# Substitutions in an antibody Fv modelled against a sulfurtransferase

The starting design is an antibody Fv set against a sulfurtransferase from Entomoplasmatales.

Target: MKDFVSNKDFKKMIKNGWIAVDVRTVYELSFLTKIQEAINCPYPDIIKNMDKLFPDKDSKLIFFCNAGNRSGLVARTYRHQGYKNAYFLQNGIEGLENNF

Starting design: VH: DVQLQESGPSLVKPSQTLSLTCSVTGDSESVALGSWIRKFPGNRLEYMGYVSNRGRTLYNPSLKSRISITRDTSKNQYYLDLNSVTTEDTATYYCANKSGDYWGQGTLVTVSA VL: DIVLTQSPATLSVTPGNSVSLSCRASQSILLALHWYQQKSHESPRLLIKYATELESGIPSRFSGSGSGTDFTLSINSVETEDFGMYFCQQDLDELYTFGGGTKLEIK

Folding the sequences together gives this model.
Amino acid sequence: MKDFVSNKDFKKMIKNGWIAVDVRTVYELSFLTKIQEAINCPYPDIIKNMDKLFPDKDSKLIFFCNAGNRSGLVARTYRHQGYKNAYFLQNGIEGLENNF
Amino acid sequence: DVQLQESGPSLVKPSQTLSLTCSVTGDSESVALGSWIRKFPGNRLEYMGYVSNRGRTLYNPSLKSRISITRDTSKNQYYLDLNSVTTEDTATYYCANKSGDYWGQGTLVTVSA
Amino acid sequence: DIVLTQSPATLSVTPGNSVSLSCRASQSILLALHWYQQKSHESPRLLIKYATELESGIPSRFSGSGSGTDFTLSINSVETEDFGMYFCQQDLDELYTFGGGTKLEIK
């Protein structure tokens, strides 16, 4: 089962109401490039607090981090807990073009 | 449908720089994070690092300042430079995307006087 | 560093029998473990992602299990084409590491 989205699909899905979730730490975001439309829910708390953060298991979620490591784990964990619309950005923010 | 292929010398002298090229054909988005991995005699694998589409690099600390991974997106290529090589750098070098779905065929580089 | 320890180093098996290969992590990596196969003169091939997810085109006789620190790759009814090296890889860190490998060889 495919649990990731391409760069092209990521942009399109955000425009269509999917929630982009940056799972990087607050510290990382103090000096790394951010996506303006995204909310920040750091790993590992994003997993520990999933029921509180996203009580609707039909939530349309795309997780991302730098390279897809943490976000891939998050998306898989959410799916195991019944979040059928949980995806991650395949190559993270570092996979996006410079002029994103 | 992505293909990766390593190219470069098969023999390098000690103290010289080992330089390899990874050429990517097909859908280059799948190799947005381009990695280098090497396999030593004895079948040990070592992840060397990656370069991103944005130019960010992350290197294995064991290689410190000896390693440089660069990218030319207009040519769909990325490169490995490993400085000051010794015989302990003799290995088969692979390029691969970071997720591990696509690997080149590998190129044996021998470091010998 | 996250260290992965694979055991046994070598596993001899008669085709048709089933085997299990072990990978242990020095700290919890949750589900962030992948398995590769490498046959002689070939590049590594990804078999399983996230401990249990079989990659497209991989035979169903391969399966993975475990989480946290203890992981297992199982091959039900080993075929002659399955002999070679098997590596586990952690993917919790951006700078990933491999286990030392298990050689699967014919008895």
């Amino acid at each position: 089962m495919k649990d990731f989205v391409s760069n092209k699909d990521f942009k399109k899905m955000i425009k269509n109401g999917w929630i982009a979730v940056d799972v990087r730490t607050v510290y990382e975001l103090s000096f790394l490039t951010k996506i303006q439309e995204a909310i920040n829910c750091p790993y590992p708390d994003i997993i520990k607090n999933m029921d509180k953060l996203f009580p609707d298991k039909d939530s349309k979620l795309i997780f991302f981090c730098n390279a897809g490591n943490r976000s891939g784990l998050v998306a898989r964990t959410y799916r195991h807990q019944g979040y059928k619309n949980a995806y991650f950005l395949q190559n993270g923010i570092e996979g996006l073009e410079n002029n994103f | 449908d992505v293909q990766l292929q390593e190219s470069g010398p098969s023999l390098v002298k000690p103290s010289q720089t080992l330089s390899l090229t990874c050429s990517v054909t097909g859908d280059s988005e799948s190799v947005a994070l381009g990695s280098w991995i090497r396999k030593f005699p004895g079948n040990r694998l070592e992840y060397m690092g990656y370069v991103s589409n944005r130019g960010r690099t992350l290197y294995n600390p064991s290689l410190k300042s000896r390693i440089s991974i660069t990218r030319d997106t207009s040519k769909n290529q990325y490169y490995l430079d490993l400085n000051s090589v010794t015989t302990e750098d003799t290995a088969t070098y692979y390029c691969a995307n970071k997720s591990g779905d696509y690997w080149g065929q590998g190129t044996l580089v021998t470091v010998s006087a | 560093d996250i260290v992965l320890t694979q055991s046994p180093a070598t596993l001899s098996v008669t085709p048709g029998n089933s085997v299990s290969l072990s990978c242990r992590a020095s700290q919890s990596i949750l589900l962030a473990l992948h398995w590769y196969q490498q046959k002689s003169h070939e590049s590594p091939r990804l078999l399983i992602k996230y401990a249990t997810e079989l990659e497209s085109g991989i035979p169903s006789r391969f399966s993975g299990s475990g989480s946290g620190t203890d992981f297992t790759l199982s091959i039900n009814s080993v075929e002659t084409e399955d002999f070679g090296m098997y590596f586990c890889q952690q993917d919790l860190d951006e700078l990933y590491t491999f286990g030392g490998g298990t050689k699967l060889e014919i008895k």

Residues are numbered sequentially along each chain, without an antibody numbering scheme. The heavy chain lies against target Asn7, Ala67 and the stretch from Asn91 to Asn98. The light chain meets the helix bearing target Leu73 and Arg76, and both chains hydrogen-bond to target Asn69. All structures and effects come from computational prediction, and none is measured.

## 1. Heavy-chain 30, light-chain 31 and 94

The mutant has lysine in place of heavy-chain Ser30, isoleucine in place of light-chain Leu31 and aspartate in place of light-chain Glu94. Ser30 has no stable contact, Leu31 grazes the target helix, and Glu94 hydrogen-bonds to target Asn66. Predicted binding is greatly reduced. No reliable pose emerges, so contacts cannot explain why.

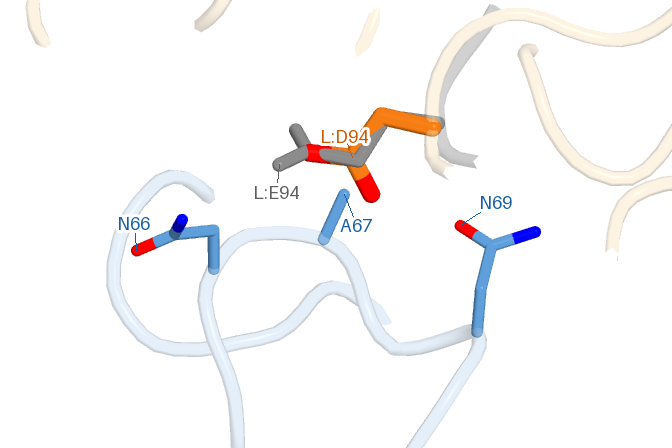
Aspartate (orange) replaces light-chain Glu94 (gray) near target Asn66, Ala67 and Asn69 (blue). Dashes in these pictures mark polar contacts in a single prediction; the text goes by what most predictions agree on, which may be fewer bonds.

## 2. Light-chain 31 and 91

Isoleucine in place of light-chain Leu31 is paired with asparagine in place of light-chain Asp91, which hydrogen-bonds to target Asn69. Predicted binding is essentially unchanged. Ile31 packs against target Leu73 and Arg76, and Asn91 keeps the bonds, suggesting they need no charge.

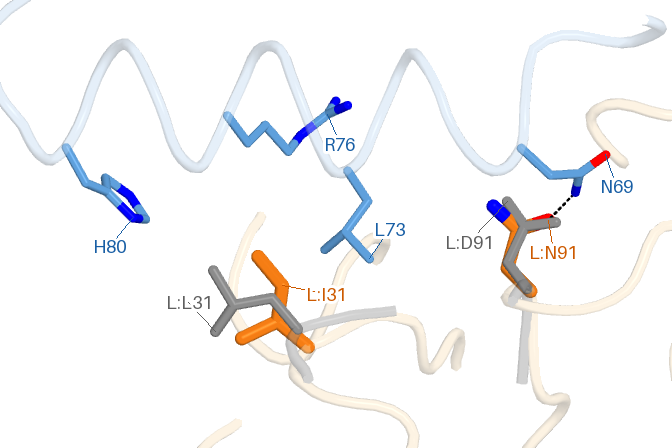
Light-chain Ile31 and Asn91 replace leucine and aspartate near target Asn69, Leu73 and Arg76.

## 3. Heavy-chain 98, light-chain 53 and 94

Histidine stands in place of heavy-chain Lys98, which contacts target Ala67 and Asn69. Aspartates replace light-chain Glu53, salt-bridged to target Arg76, and light-chain Glu94, bonded to target Asn66. The predicted effect is about neutral. His98 and Asp53 preserve their predecessors' contacts, while the shorter Asp94 loses its bond.

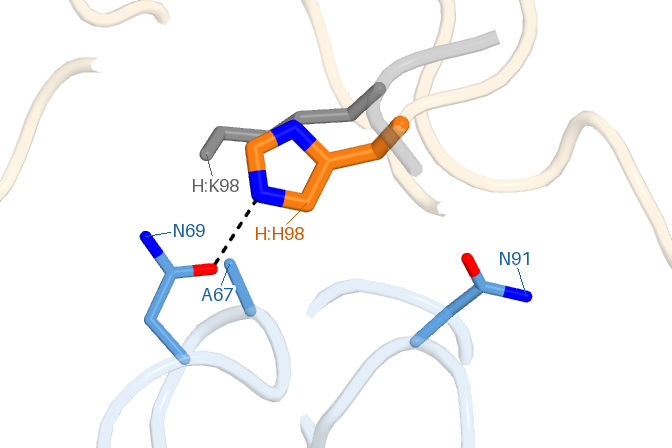
Histidine replaces heavy-chain Lys98 near target Ala67 and Asn69.

## 4. Light-chain 29, 53 and 91

Leucine in place of light-chain Ile29, which has no lasting contact, joins light-chain Asp53 and Asn91 at the positions facing target Arg76 and Asn69. This mutant is predicted to bind better and becomes the best design so far. Leu29 only brushes target Leu73, and the other two keep their interactions, leaving the gain unexplained.

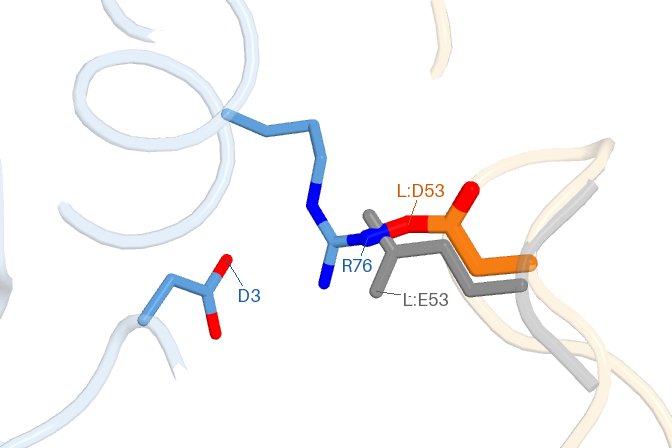
Aspartate replaces light-chain Glu53 near target Arg76.

## 5. Heavy-chain 33, light-chain 94 and 96

Serine is put in place of heavy-chain Leu33, which rests on target Ala67, Asn91 and Glu94. Threonines replace light-chain Glu94 and Tyr96, both in slight contact with target Asn69. Computed binding goes down sharply, with no dependable pose. Losing leucine's nonpolar bulk is a plausible cause.

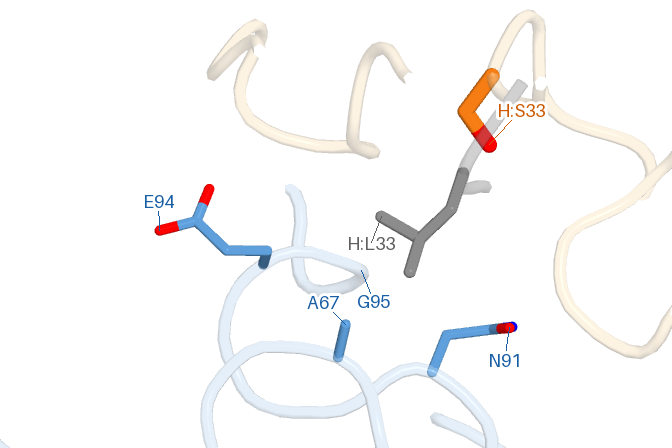
Serine replaces heavy-chain Leu33, overlaid on the earlier pose near target Ala67, Asn91 and Glu94.

## 6. Heavy-chain 29 and 54, light-chain 50

Glutamine replaces heavy-chain Glu29, which bonds to target Asn7 and Asn91, and glutamate replaces heavy-chain Arg54, which lies against target Glu94. Serine replaces light-chain Tyr50, which covers target Gly72 and Arg76. The mutant is predicted to bind far worse and has no reliable pose. Repulsion between acids and loss of the ring could both contribute.

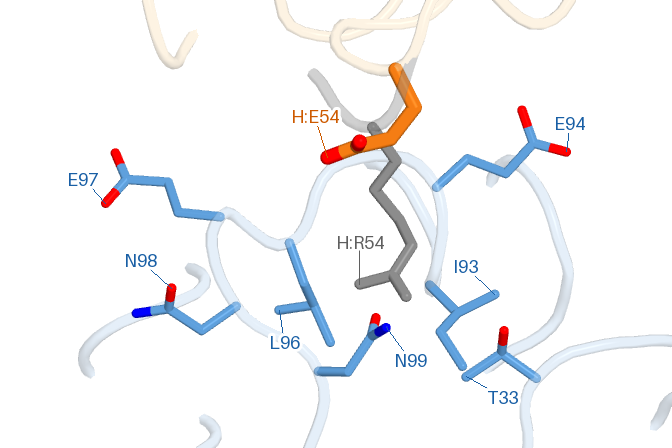
Glutamate replaces heavy-chain Arg54 near target Glu94, Glu97 and Asn98.

## 7. Heavy-chain 33 and light-chain 94

Serine in place of heavy-chain Leu33, beside target Ala67, now accompanies aspartate in place of the lightly engaged light-chain Glu94. The predicted effect is strongly negative, and the pose is uncertain. Because mutant 3 tolerates Asp94, suspicion falls on the lost leucine packing.

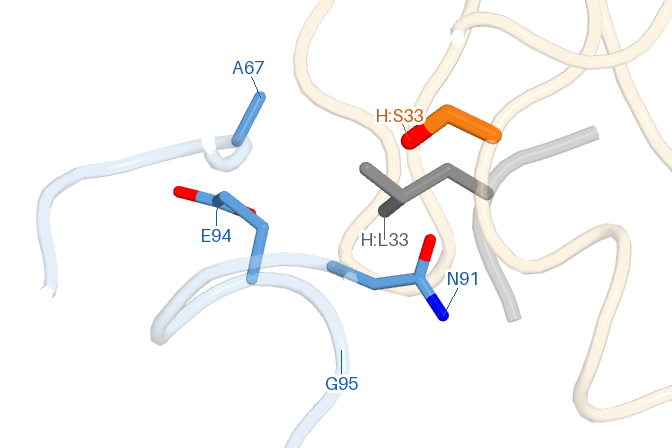
Serine replaces heavy-chain Leu33 near target Ala67, Asn91 and Gly95.

## 8. Heavy-chain 56, light-chain 30 and 53

The mutant has leucine in place of heavy-chain Arg56, isoleucine in place of light-chain Leu30 and tyrosine in place of light-chain Asp53. The old residues contact target Glu94, Leu73 and Arg76, respectively. It is predicted to bind much more weakly. Packing persists at each site, but the Arg76 salt bridge disappears, suggesting that charge pairing matters.

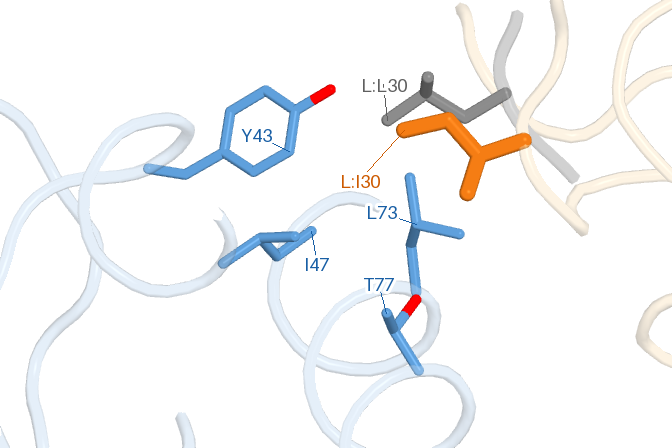
Isoleucine replaces light-chain Leu30 near target Tyr43 and Leu73.

## 9. Light-chain 93 and 94

Tyrosine replaces light-chain Asp93 and alanine replaces light-chain Glu94, two acids that skim target Asn69. Computed binding goes down. Neither new residue holds a contact, and light-chain Asn91 loses a hydrogen bond to target Asn69, so the acids may help position their loop.

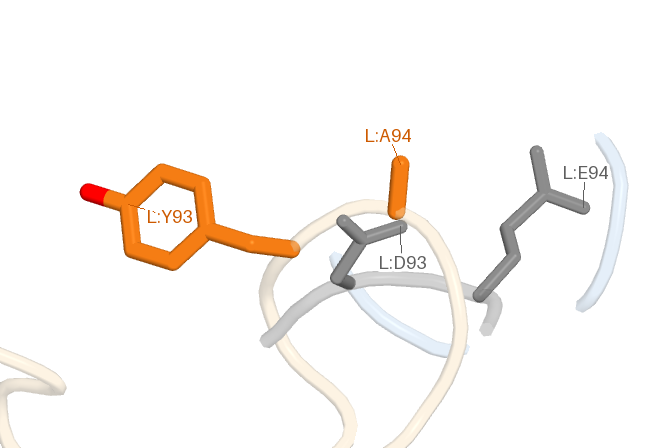
Light-chain Tyr93 and Ala94 are shown with the old binder overlaid on the new pose and no target residue close enough to draw.

## 10. Heavy-chain 53 and light-chain 53

Histidine goes in place of heavy-chain Asn53, which bonds to the backbone of target Glu94 and Gly95. Tryptophan goes in place of light-chain Asp53, the partner of target Arg76. Predicted binding is reduced. The rings pack against target Glu97 and Arg76, respectively, which apparently does not repay the lost hydrogen bonds and salt bridge.

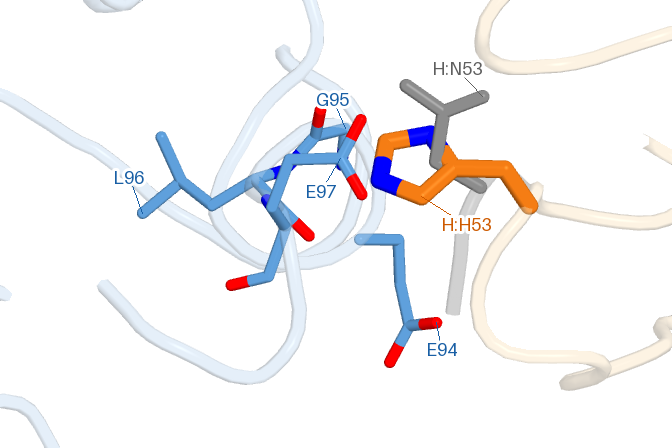
Histidine replaces heavy-chain Asn53 near target Glu94, Gly95 and Glu97.

## 11. Heavy-chain 50 and light-chain 92

Aspartate replaces heavy-chain Tyr50, which grazes target Ala67, and tyrosine replaces light-chain Leu92, loosely touching target Tyr43, Asn69 and Leu73. The predicted effect is large and negative. Tyr92 packs against target Leu73, but Asp50 makes no stable contact. Heavy-chain Leu33 loses target Glu94 and heavy-chain Lys98 loses its bond to target Asn69, suggesting a wider disturbance.

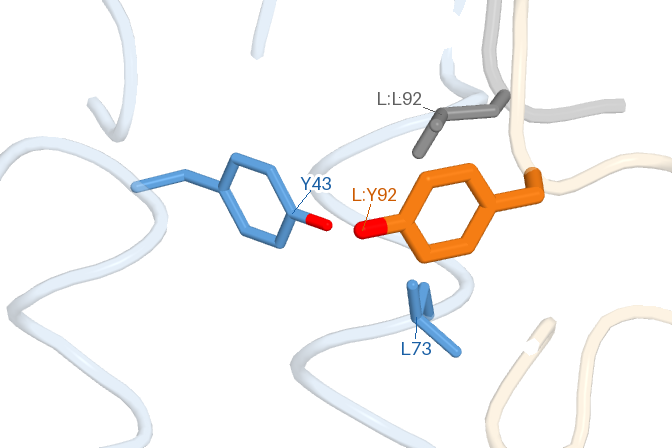
Tyrosine replaces light-chain Leu92 near target Tyr43 and Leu73.

## 12. Light-chain 53 and 91

Phenylalanine in place of light-chain Asp53 and leucine in place of light-chain Asn91 alter the partners of target Arg76 and Asn69. The mutant is predicted to bind far worse. Phe53 lies against target Arg76 and His80 without a salt bridge, and Leu91 keeps only the backbone bond. Both sites probably prefer polar partners.

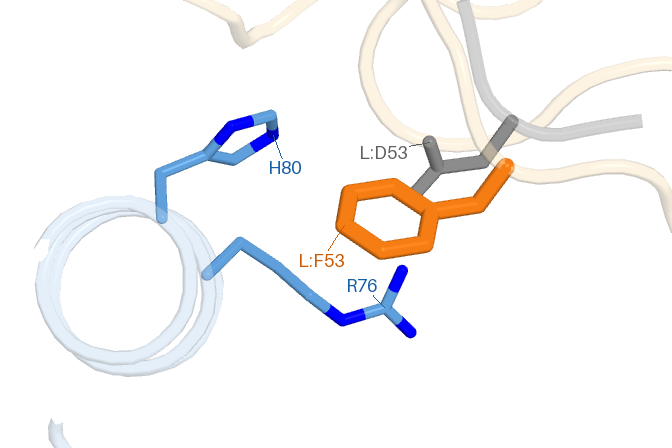
Phenylalanine replaces light-chain Asp53 near target Arg76 and His80.

## 13. Heavy-chain 53 and 98, light-chain 31

Threonine replaces heavy-chain Asn53, bonded to target Glu94 and Gly95, and histidine replaces heavy-chain Lys98, bonded to target Asn69. Isoleucine replaces light-chain Leu31, which rests on target His80. Predicted binding is improved, and all three are carried forward. Thr53 makes only slight contact, His98 keeps its bond, and Ile31 moves onto target Leu73 and Arg76. That packing may help, though it brings no net gain in mutant 2.

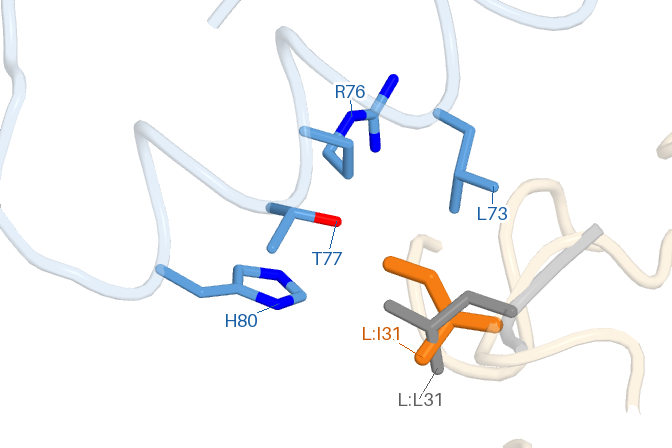
Isoleucine replaces light-chain Leu31 near target Leu73, Arg76 and His80.

## 14. Heavy-chain 56 and light-chain 29

Glycine stands in place of heavy-chain Arg56, now salt-bridged to target Glu94, and arginine in place of light-chain Leu29, which brushes target Leu73. The mutant is predicted to bind more weakly. Gly56 cannot form the bridge, Arg29 finds no partner, and light-chain Ile31 loses its packing. Either loss could explain the decline.

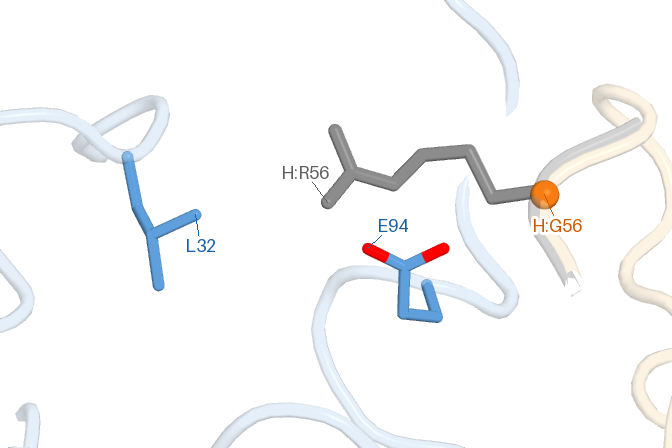
Glycine replaces heavy-chain Arg56 near target Leu32 and Glu94.

## 15. Light-chain 30 and 96

Valine replaces light-chain Leu30, which packs against target Leu73, and threonine replaces light-chain Tyr96, now hydrogen-bonded to target Asn69. Computed binding goes up, making this the best design so far. Val30 keeps the packing, while Thr96 has no stable contact. The backbone of light-chain Asp93 regains a bond to target Asn69, so smaller side chains may let the loops settle closer.

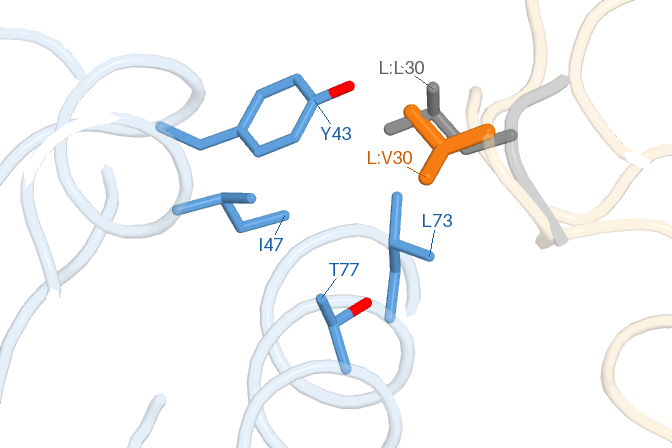
Valine replaces light-chain Leu30 near target Tyr43 and Leu73.

## 16. Heavy-chain 98 and light-chain 94

Leucines go in place of heavy-chain His98, bonded to target Asn69, and light-chain Glu94. The latter now bonds to target Asn66 and pairs with target Arg70, although close to the like-charged target Glu28. Predicted binding is greatly reduced, and no trustworthy pose remains. Leucine can supply none of these polar side-chain interactions, which is the likely reason.

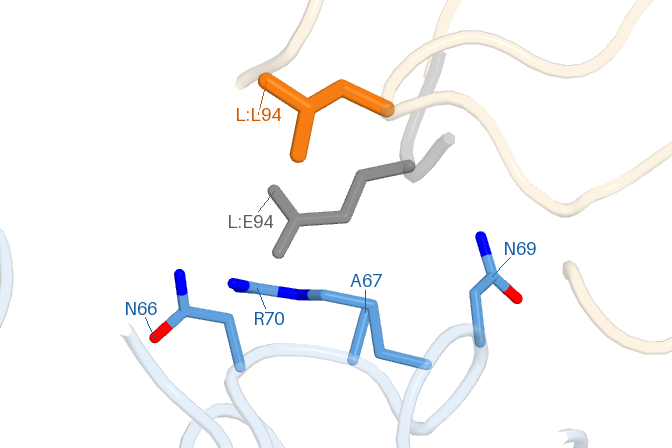
Leucine replaces light-chain Glu94 near target Asn66, Asn69 and Arg70.

## The final design and the target's preferences

Mutant 15 is the best overall and is predicted to bind far more tightly than the start, with a confidently modelled interface. It carries heavy-chain Thr53 and His98, and light-chain Leu29, Val30, Ile31, Asp53, Asn91 and Thr96.

Final design: VH: DVQLQESGPSLVKPSQTLSLTCSVTGDSESVALGSWIRKFPGNRLEYMGYVSTRGRTLYNPSLKSRISITRDTSKNQYYLDLNSVTTEDTATYYCANHSGDYWGQGTLVTVSA VL: DIVLTQSPATLSVTPGNSVSLSCRASQSLVIALHWYQQKSHESPRLLIKYATDLESGIPSRFSGSGSGTDFTLSINSVETEDFGMYFCQQNLDELTTFGGGTKLEIK

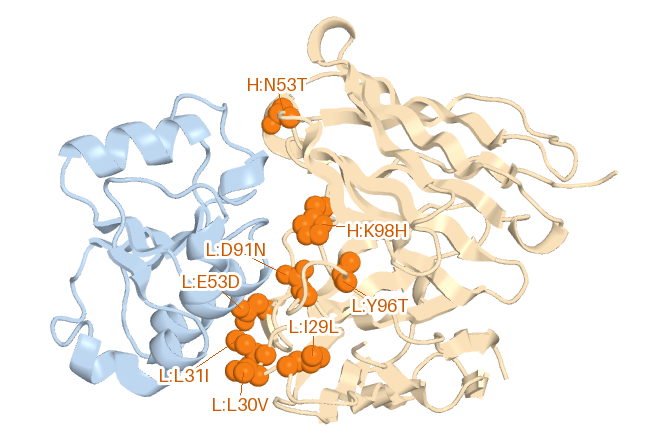
The final complex shows the target in pale blue and the binder in pale orange, with substituted side chains as orange spheres.

Since no substitution is tested alone, each preference is an inference. The predictions favor hydrogen-bonding side chains at heavy-chain 98 and light-chain 91 around target Asn69. They favor complementary charges, with an acid at light-chain 53 for target Arg76, glutamate at light-chain 94 for target Asn66 and Arg70, and arginines at heavy-chain 54 and 56 near target Glu94.

Favored packing comes from heavy-chain Leu33 and Tyr50 at target Ala67 and Glu94, and from branched aliphatic residues at light-chain 30 and 31, alongside light-chain Tyr50, at target Leu73. The predictions argue against serine at heavy-chain 33, aromatic rings at light-chain 53, and nonpolar replacements for the partners of target Asn69.